# Mutating a nanobody against ribosomal protein bL21

Target, bacterial large ribosomal subunit protein bL21: MYAVIRSGGKQYRVSEGDVLRVEKLPAEVGETVQFDDVLMVGSGSEVKIGTPHVEGGSVKAEVLEQDRHRKVEVTKFKRRQGYRRHHGHRQPYTQVKITGISAG

Starting nanobody, numbered sequentially along the chain: QVQLVETGGGLVQAGGSLRLSCAASGNPSNFIFMGWFRQAPGKQRELVAAITFDGGISYADSVKGRFTISRDNTKGSVYLQMNSLKPEDTAVYYCAALILLSENAADEYWGRGTQVTVSS

The two are predicted to dock like this:
Amino acid sequence: MYAVIRSGGKQYRVSEGDVLRVEKLPAEVGETVQFDDVLMVGSGSEVKIGTPHVEGGSVKAEVLEQDRHRKVEVTKFKRRQGYRRHHGHRQPYTQVKITGISAG
Amino acid sequence: QVQLVETGGGLVQAGGSLRLSCAASGNPSNFIFMGWFRQAPGKQRELVAAITFDGGISYADSVKGRFTISRDNTKGSVYLQMNSLKPEDTAVYYCAALILLSENAADEYWGRGTQVTVSS
């Protein structure tokens, strides 16, 4: 059984037991979170596809890790000549383990 | 980046047939599903039919027995054969695909839509 969820404006295909990074969620490590924005659920030859959501569909997960924003780096006070380049920027994430999928 | 192009829409009398085609650029093999949605004026967009990578098929109840979705695995095109058309089938029909970008990340793609008009 797998599902496709939308979270933080992004879509993820998930199965029970999957460990993945999603857009950061406001949750504590060890907390159970629920994703209600389920776009589809598939199980063998059976498939439910939402328009736009699978009614009653949900995915549960446990928060394993919360990413932190990049630490402030020590830089020189003066800007380099020319165009400034951006390095080290990454989107915050929450790492979760999928614990259950319900088609509703 | 995948582009979806629909063809085959048009005007048809009730009881008639149309075949919609959707071409996907790059013939993506990494799709979760491909299929058809429709939106009539004043209504929400609804699923018509979809086919999954592993051959699962879903139809809206309103089209079961009249519409058939299929996919040409060689070309990656998706087709919707629409038989016994009714005025209620009048809508803009959109090809849609949900495609894997990585192990878990996915993205959705939509065509521009093709008008199907069924006159009584």

All structures and outcomes here are computed, not measured, with each effect judged by comparing predicted interfaces.

## N104L

The nanobody's Asn104, in CDR3, hydrogen-bonds to the target's Asp18 and Arg13 backbone and rests against Leu20. What happens with leucine here?

Result: Predicted affinity is lower. Leucine keeps the backbone pairing with Arg13 and the Leu20 contact but forms no side-chain hydrogen bonds. A purely hydrocarbon group probably makes a poor neighbour for the charged Asp18.

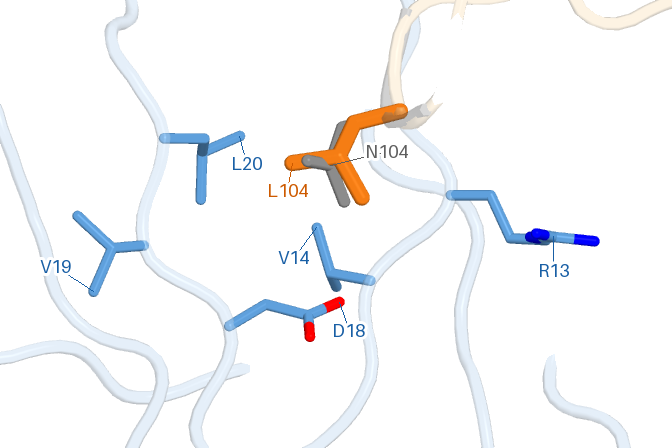
N104L near target Arg13, Asp18 and Leu20, with the old side chain gray, the new one orange and target residues blue. In every panel, a dashed line is a polar contact in that particular model; only those that persist from model to model count as bonds in the text.

## A105E

Ala105, also in CDR3, only grazes the target's Gln11. How does glutamate compare?

Result: The modelled interface improves, and this mutant becomes the current lead. Glu105 brushes the target's Lys10, Gln11 and Tyr12. Attraction to the positive lysine may help, although these light contacts do not settle the cause.

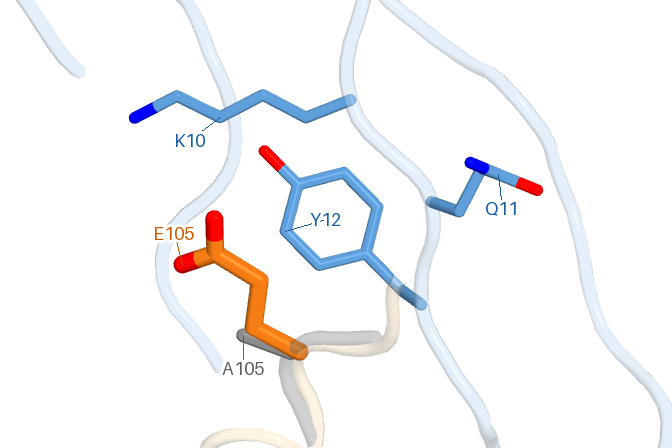
A105E beside target Lys10, Gln11 and Tyr12.

## I57L

In CDR2, Ile57 lightly touches the target's Ser45 and Val47. Does its isomer leucine behave differently?

Result: The mutation is predicted to be harmless but brings no gain, so Ile57 stays. Leucine makes the same faint contacts, suggesting that branching matters little at this edge.

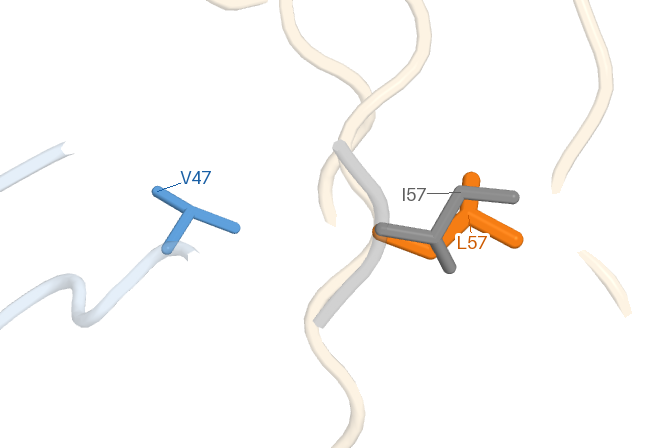
I57L beside target Val47.

## I32T and E103P

Ile32 in CDR1 lies against the target's Val4, Arg13 and Met40, while Glu103 in CDR3 skims Arg13. What do threonine and proline do?

Result: This mutant is predicted to bind more tightly and becomes the current lead. Thr32 gives up Val4 but hydrogen-bonds to Arg13, which Pro103 still only skims. The nanobody's Phe53 now meets Tyr2 and Arg13, and its Asp54 bonds to the Gly44 backbone, while Phe33 leaves Ile49. The threonine hydroxyl may suit arginine, and proline may stiffen the loop, but their effects cannot be separated.

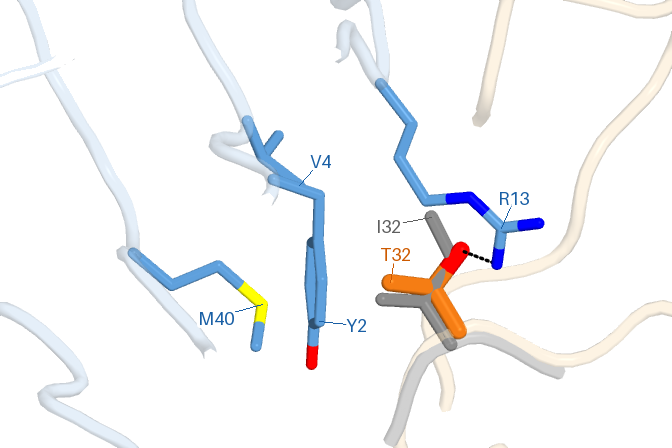
I32T among target Tyr2, Val4, Arg13 and Met40.

## F33I, G56R and N104H

The nanobody's Phe33 rests on target Met40, Gly56 pairs backbones with target Gly44, and Asn104 bonds to target Arg13 and Asp18. What if all three change?

Result: The modelled interface deteriorates sharply, and no reliable binding arrangement emerges. Arginine may crowd the close backbone approach that glycine allows, but this mutant cannot single out a cause.

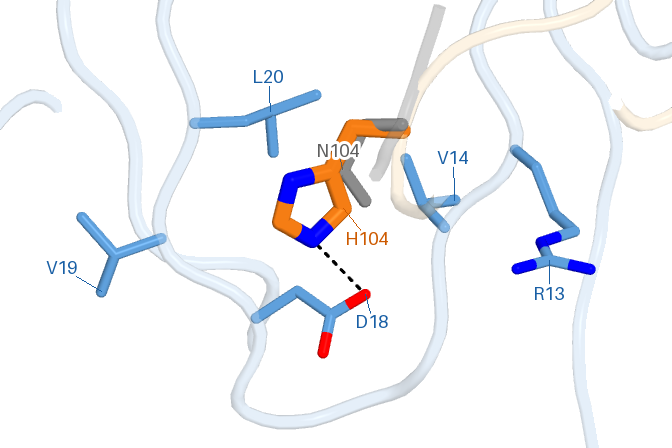
N104H near target Arg13, Asp18 and Leu20.

## L100F

Leu100 in CDR3 sits against the target's Arg13. What does an aromatic ring do there?

Result: Predicted affinity is much lower. Phe100 reaches the target's Val4, Gln11 and Tyr12 as well as Arg13, and Phe33 regains Ile49, yet the nanobody's Asp54 and Gly56 lose hold of Gly44. The ring seems to shift the binder, trading CDR2's hydrogen bonds for local packing.

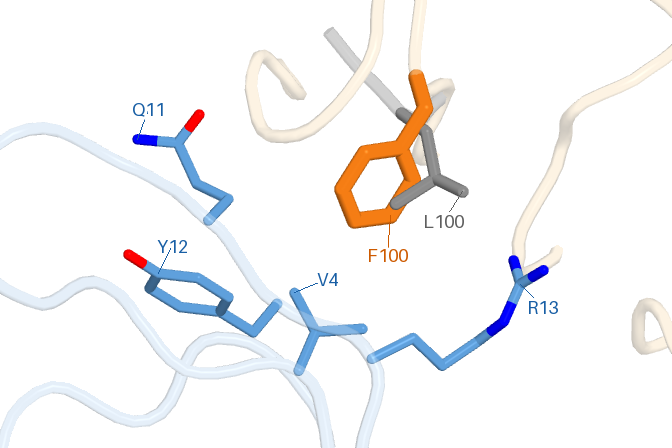
L100F near target Val4, Gln11, Tyr12 and Arg13, with the old binder laid onto the new pose.

## I57L and N104H

The nanobody's Ile57 grazes target Ser45 and Val47, and its Asn104 bonds to target Arg13 and Asp18. How do leucine and histidine fare together?

Result: Predicted affinity is about the same, and neither mutation is kept. Leu57 remains peripheral. His104 retains the backbone pairing and lies against Asp18 and Leu20, perhaps offsetting the lost side-chain hydrogen bonds.

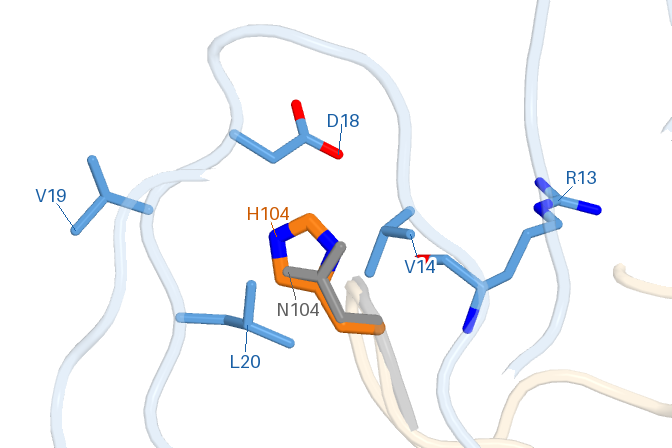
N104H beside target Arg13, Asp18 and Leu20.

## L100Y

The nanobody's Leu100 leans on the target's Arg13. What about tyrosine, a ring with a hydroxyl?

Result: The mutation is predicted to be very harmful, leaving no dependable model of the complex. Since phenylalanine also fares badly, ring bulk is a likelier problem than the hydroxyl.

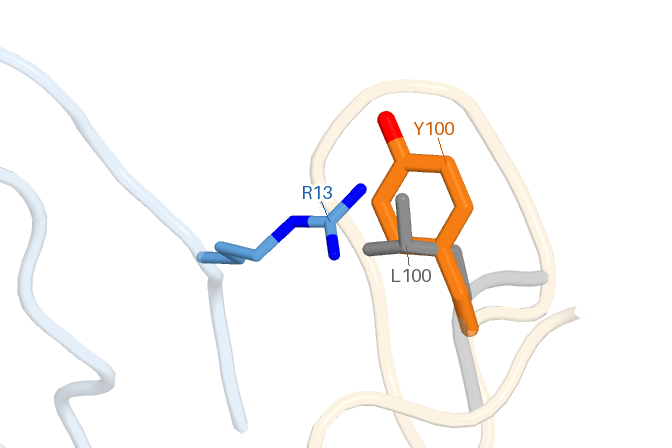
L100Y beside target Arg13.

## N104H

The nanobody's Asn104 contacts the target's Arg13, Asp18 and Leu20. What does histidine do on its own?

Result: The modelled interface holds steady, so the current lead is unchanged. His104 hydrogen-bonds to the Arg13 backbone and nestles against Asp18 and Leu20. Unlike leucine, it is polar, which probably lets it stand in for asparagine.

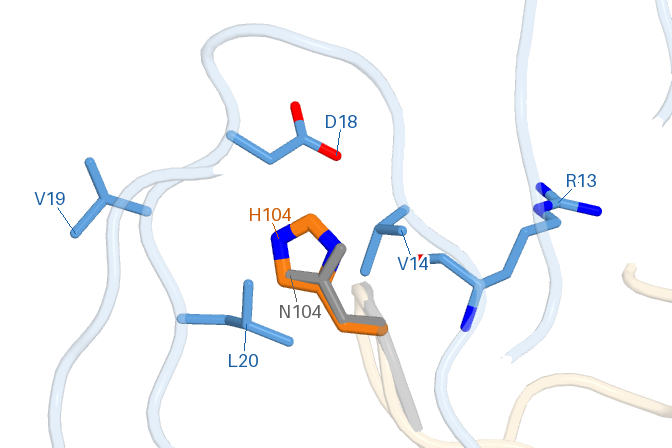
N104H with target Arg13, Asp18 and Leu20.

## F53M

Phe53 in CDR2 presses against the target's Tyr2 and Arg13. How does flexible methionine compare?

Result: This mutant is predicted to bind far more weakly. Met53 finds no lasting contact, the nanobody's Thr32 loses Arg13, and its Asp54 loses the hydrogen bond to Gly44. A flat ring suits both tyrosine and arginine, and it probably steadies these neighbouring interactions too.

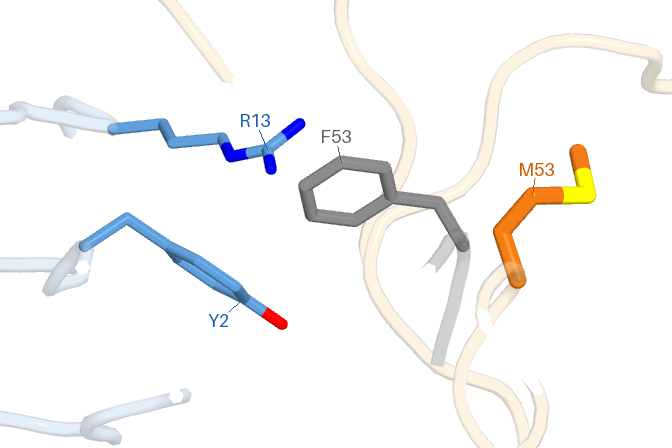
F53M near target Tyr2 and Arg13.

## L98M

Leu98 in CDR3 touches the target's Val4. Does methionine make a difference here?

Result: Predicted affinity is essentially unchanged, and Leu98 stays. Met98 meets the same valine, so either medium-sized hydrophobic side chain appears to serve.

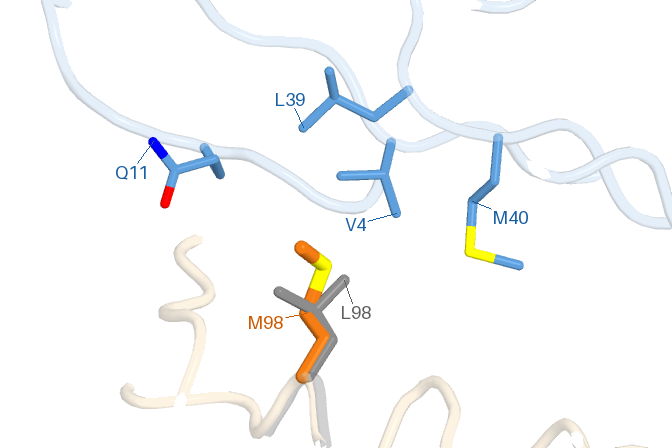
L98M near target Val4, Gln11, Leu39 and Met40.

## F33Y, F53G and N104H

The nanobody's Phe33 contacts target Met40, Phe53 contacts Tyr2 and Arg13, and Asn104 contacts Arg13, Asp18 and Leu20. What follows from replacing all three?

Result: The modelled interface deteriorates. Tyr33 adds contact with Ile49 and His104 stays engaged, but Gly53 has no steady partner, and CDR2 releases the target's Gly44. Given F53M, the missing ring is the likeliest cause, though it is not isolated here.

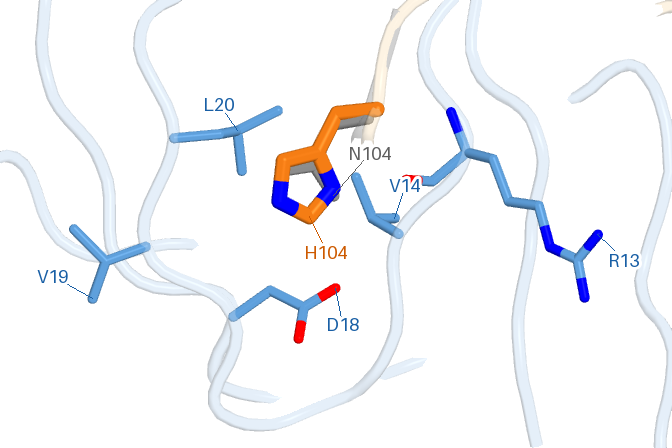
N104H alongside target Arg13, Asp18 and Leu20.

## F31L, G55K and L100F

The nanobody's Phe31 brushes target Arg13, Gly55 skims Gly44 and Ser45, and Leu100 rests on Arg13. How do mutations across all three CDRs combine?

Result: The combination is predicted to be strongly harmful, and the nanobody cannot be placed with confidence. L100F is damaging alone and could account for this, leaving the other two effects unknown.

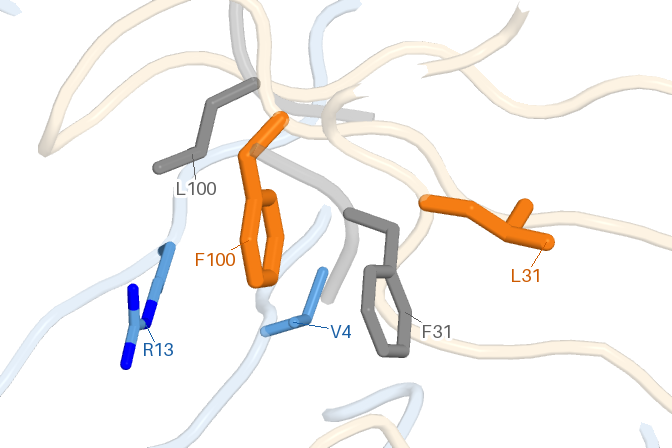
L100F and F31L near target Val4 and Arg13.

## T52W, D54Y and N104L

The nanobody's Thr52 sits on target Val47, Asp54 bonds to the Gly44 backbone, and Asn104 bonds to Arg13 and Asp18. What do two aromatics and a leucine bring?

Result: Predicted affinity is far lower, with no trustworthy docking arrangement. N104L was unfavourable in the starting design, and large rings may also crowd CDR2, but the blame cannot be divided.

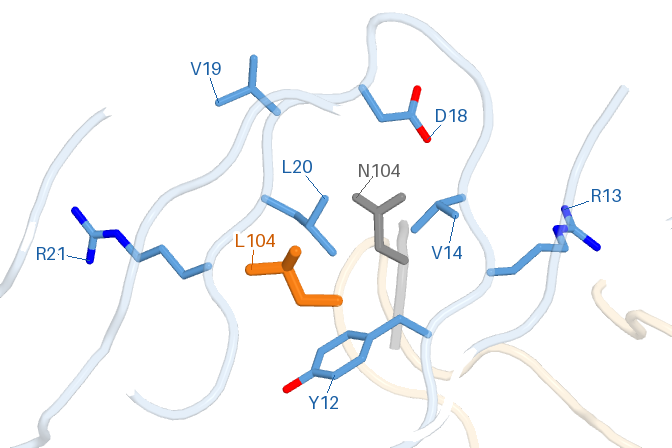
N104L near target Arg13, Asp18 and Leu20, with the mutant laid onto the earlier design's pose.

## T32M and D54N

The nanobody's Thr32 hydrogen-bonds to target Arg13 and touches Met40, while Asp54 bonds to and rests on Gly44. How do methionine and asparagine compare?

Result: The mutant is predicted to bind more weakly. Met32 lies against Tyr2, Arg13 and Met40 without a hydrogen bond, while Asn54 keeps its bond to Gly44. Phe33 gains target Ile49 and Glu105 settles against Tyr12, but Phe53 leaves Arg13 and Gly56 unpairs from Gly44. The added packing apparently fails to repay these losses, and either mutation could be responsible.

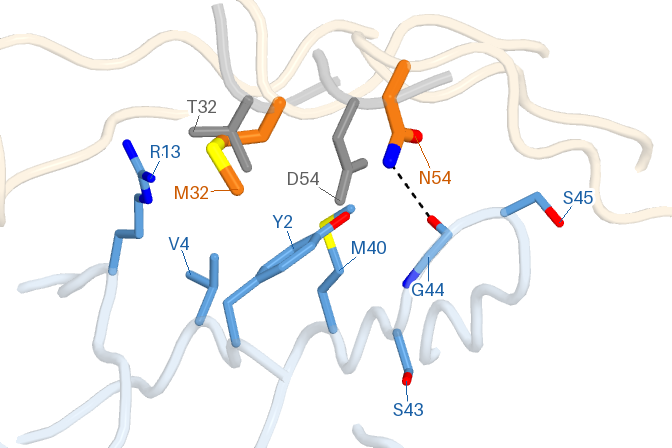
T32M and D54N near target Tyr2, Arg13, Met40 and Gly44.

## F33I, N104H and A106V

The nanobody's Phe33 touches target Met40, Asn104 bonds to Arg13 and Asp18, and Ala106 pairs backbones with Gln11. What is the combined effect?

Result: Predicted affinity is higher, and all three mutations are kept. Ile33 contacts both Met40 and Ile49, His104 hydrogen-bonds to Asp18, and Val106 adds packing on Gln11 while keeping its backbone pairing. The salt bridge from the nanobody's Glu108 to target Arg6 is lost. As N104H alone is neutral, the new packing plausibly supplies the gain, though no single mutation can claim it. This outcome also casts suspicion on G56R in the earlier mutant containing F33I and N104H.

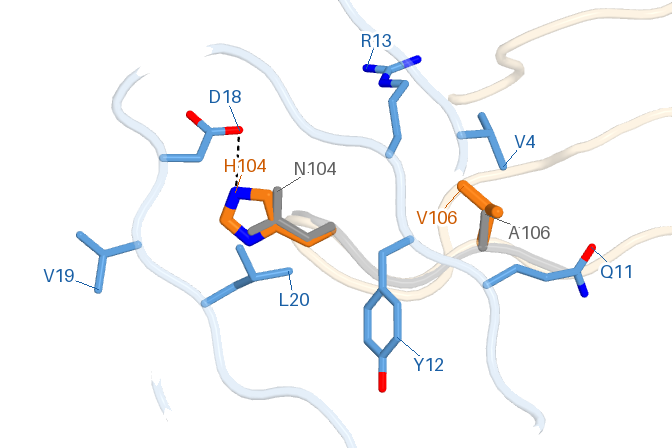
N104H and A106V near target Gln11, Arg13, Asp18 and Leu20.

## What bL21 wants from a binder

The best design carries I32T, F33I, E103P, N104H, A105E and A106V, and is predicted to bind far more tightly than the starting nanobody.

Its sequence: QVQLVETGGGLVQAGGSLRLSCAASGNPSNFTIMGWFRQAPGKQRELVAAITFDGGISYADSVKGRFTISRDNTKGSVYLQMNSLKPEDTAVYYCAALILLSPHEVDEYWGRGTQVTVSS

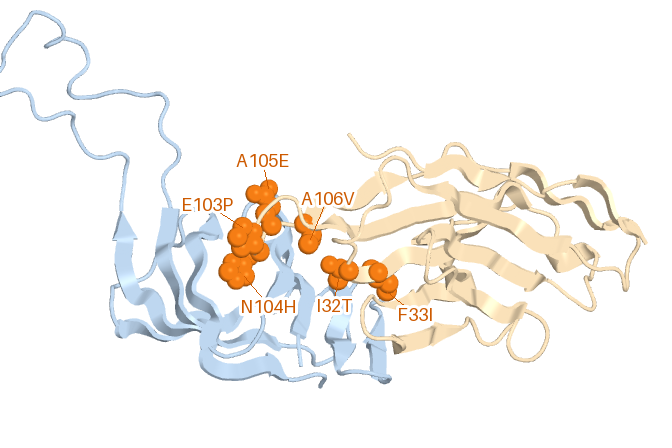
The whole final complex, with the target pale blue, the nanobody pale orange and side chains that differ from the start as orange spheres.

The predictions favor a binder built around the target's Arg13, with a small hydrogen-bonding residue at nanobody position 32, an aromatic ring at 53 that also meets Tyr2, and leucine at 100. CDR3 pairs backbones with Arg13 and Gln11 through positions 104 and 106. Asparagine or histidine suits 104 beside Asp18, and glutamate suits 105 near Lys10.

The favored design covers the target's hydrophobic residues with aliphatic side chains: Ile33 on Met40 and Ile49, framework Leu47 on Ile49, and Leu98 on Val4. In CDR2, Thr52 rests on target Val47, Asp54 bonds to Tyr2, and both Asp54 and Gly56 hold the Gly44 backbone.

The predictions disfavor rings at 100, leucine at 104, losing the ring at 53 and, less certainly, added bulk at 52 and 54 to 56. Extra packing does not appear to pay when it costs CDR2 its hold on the target's Gly44.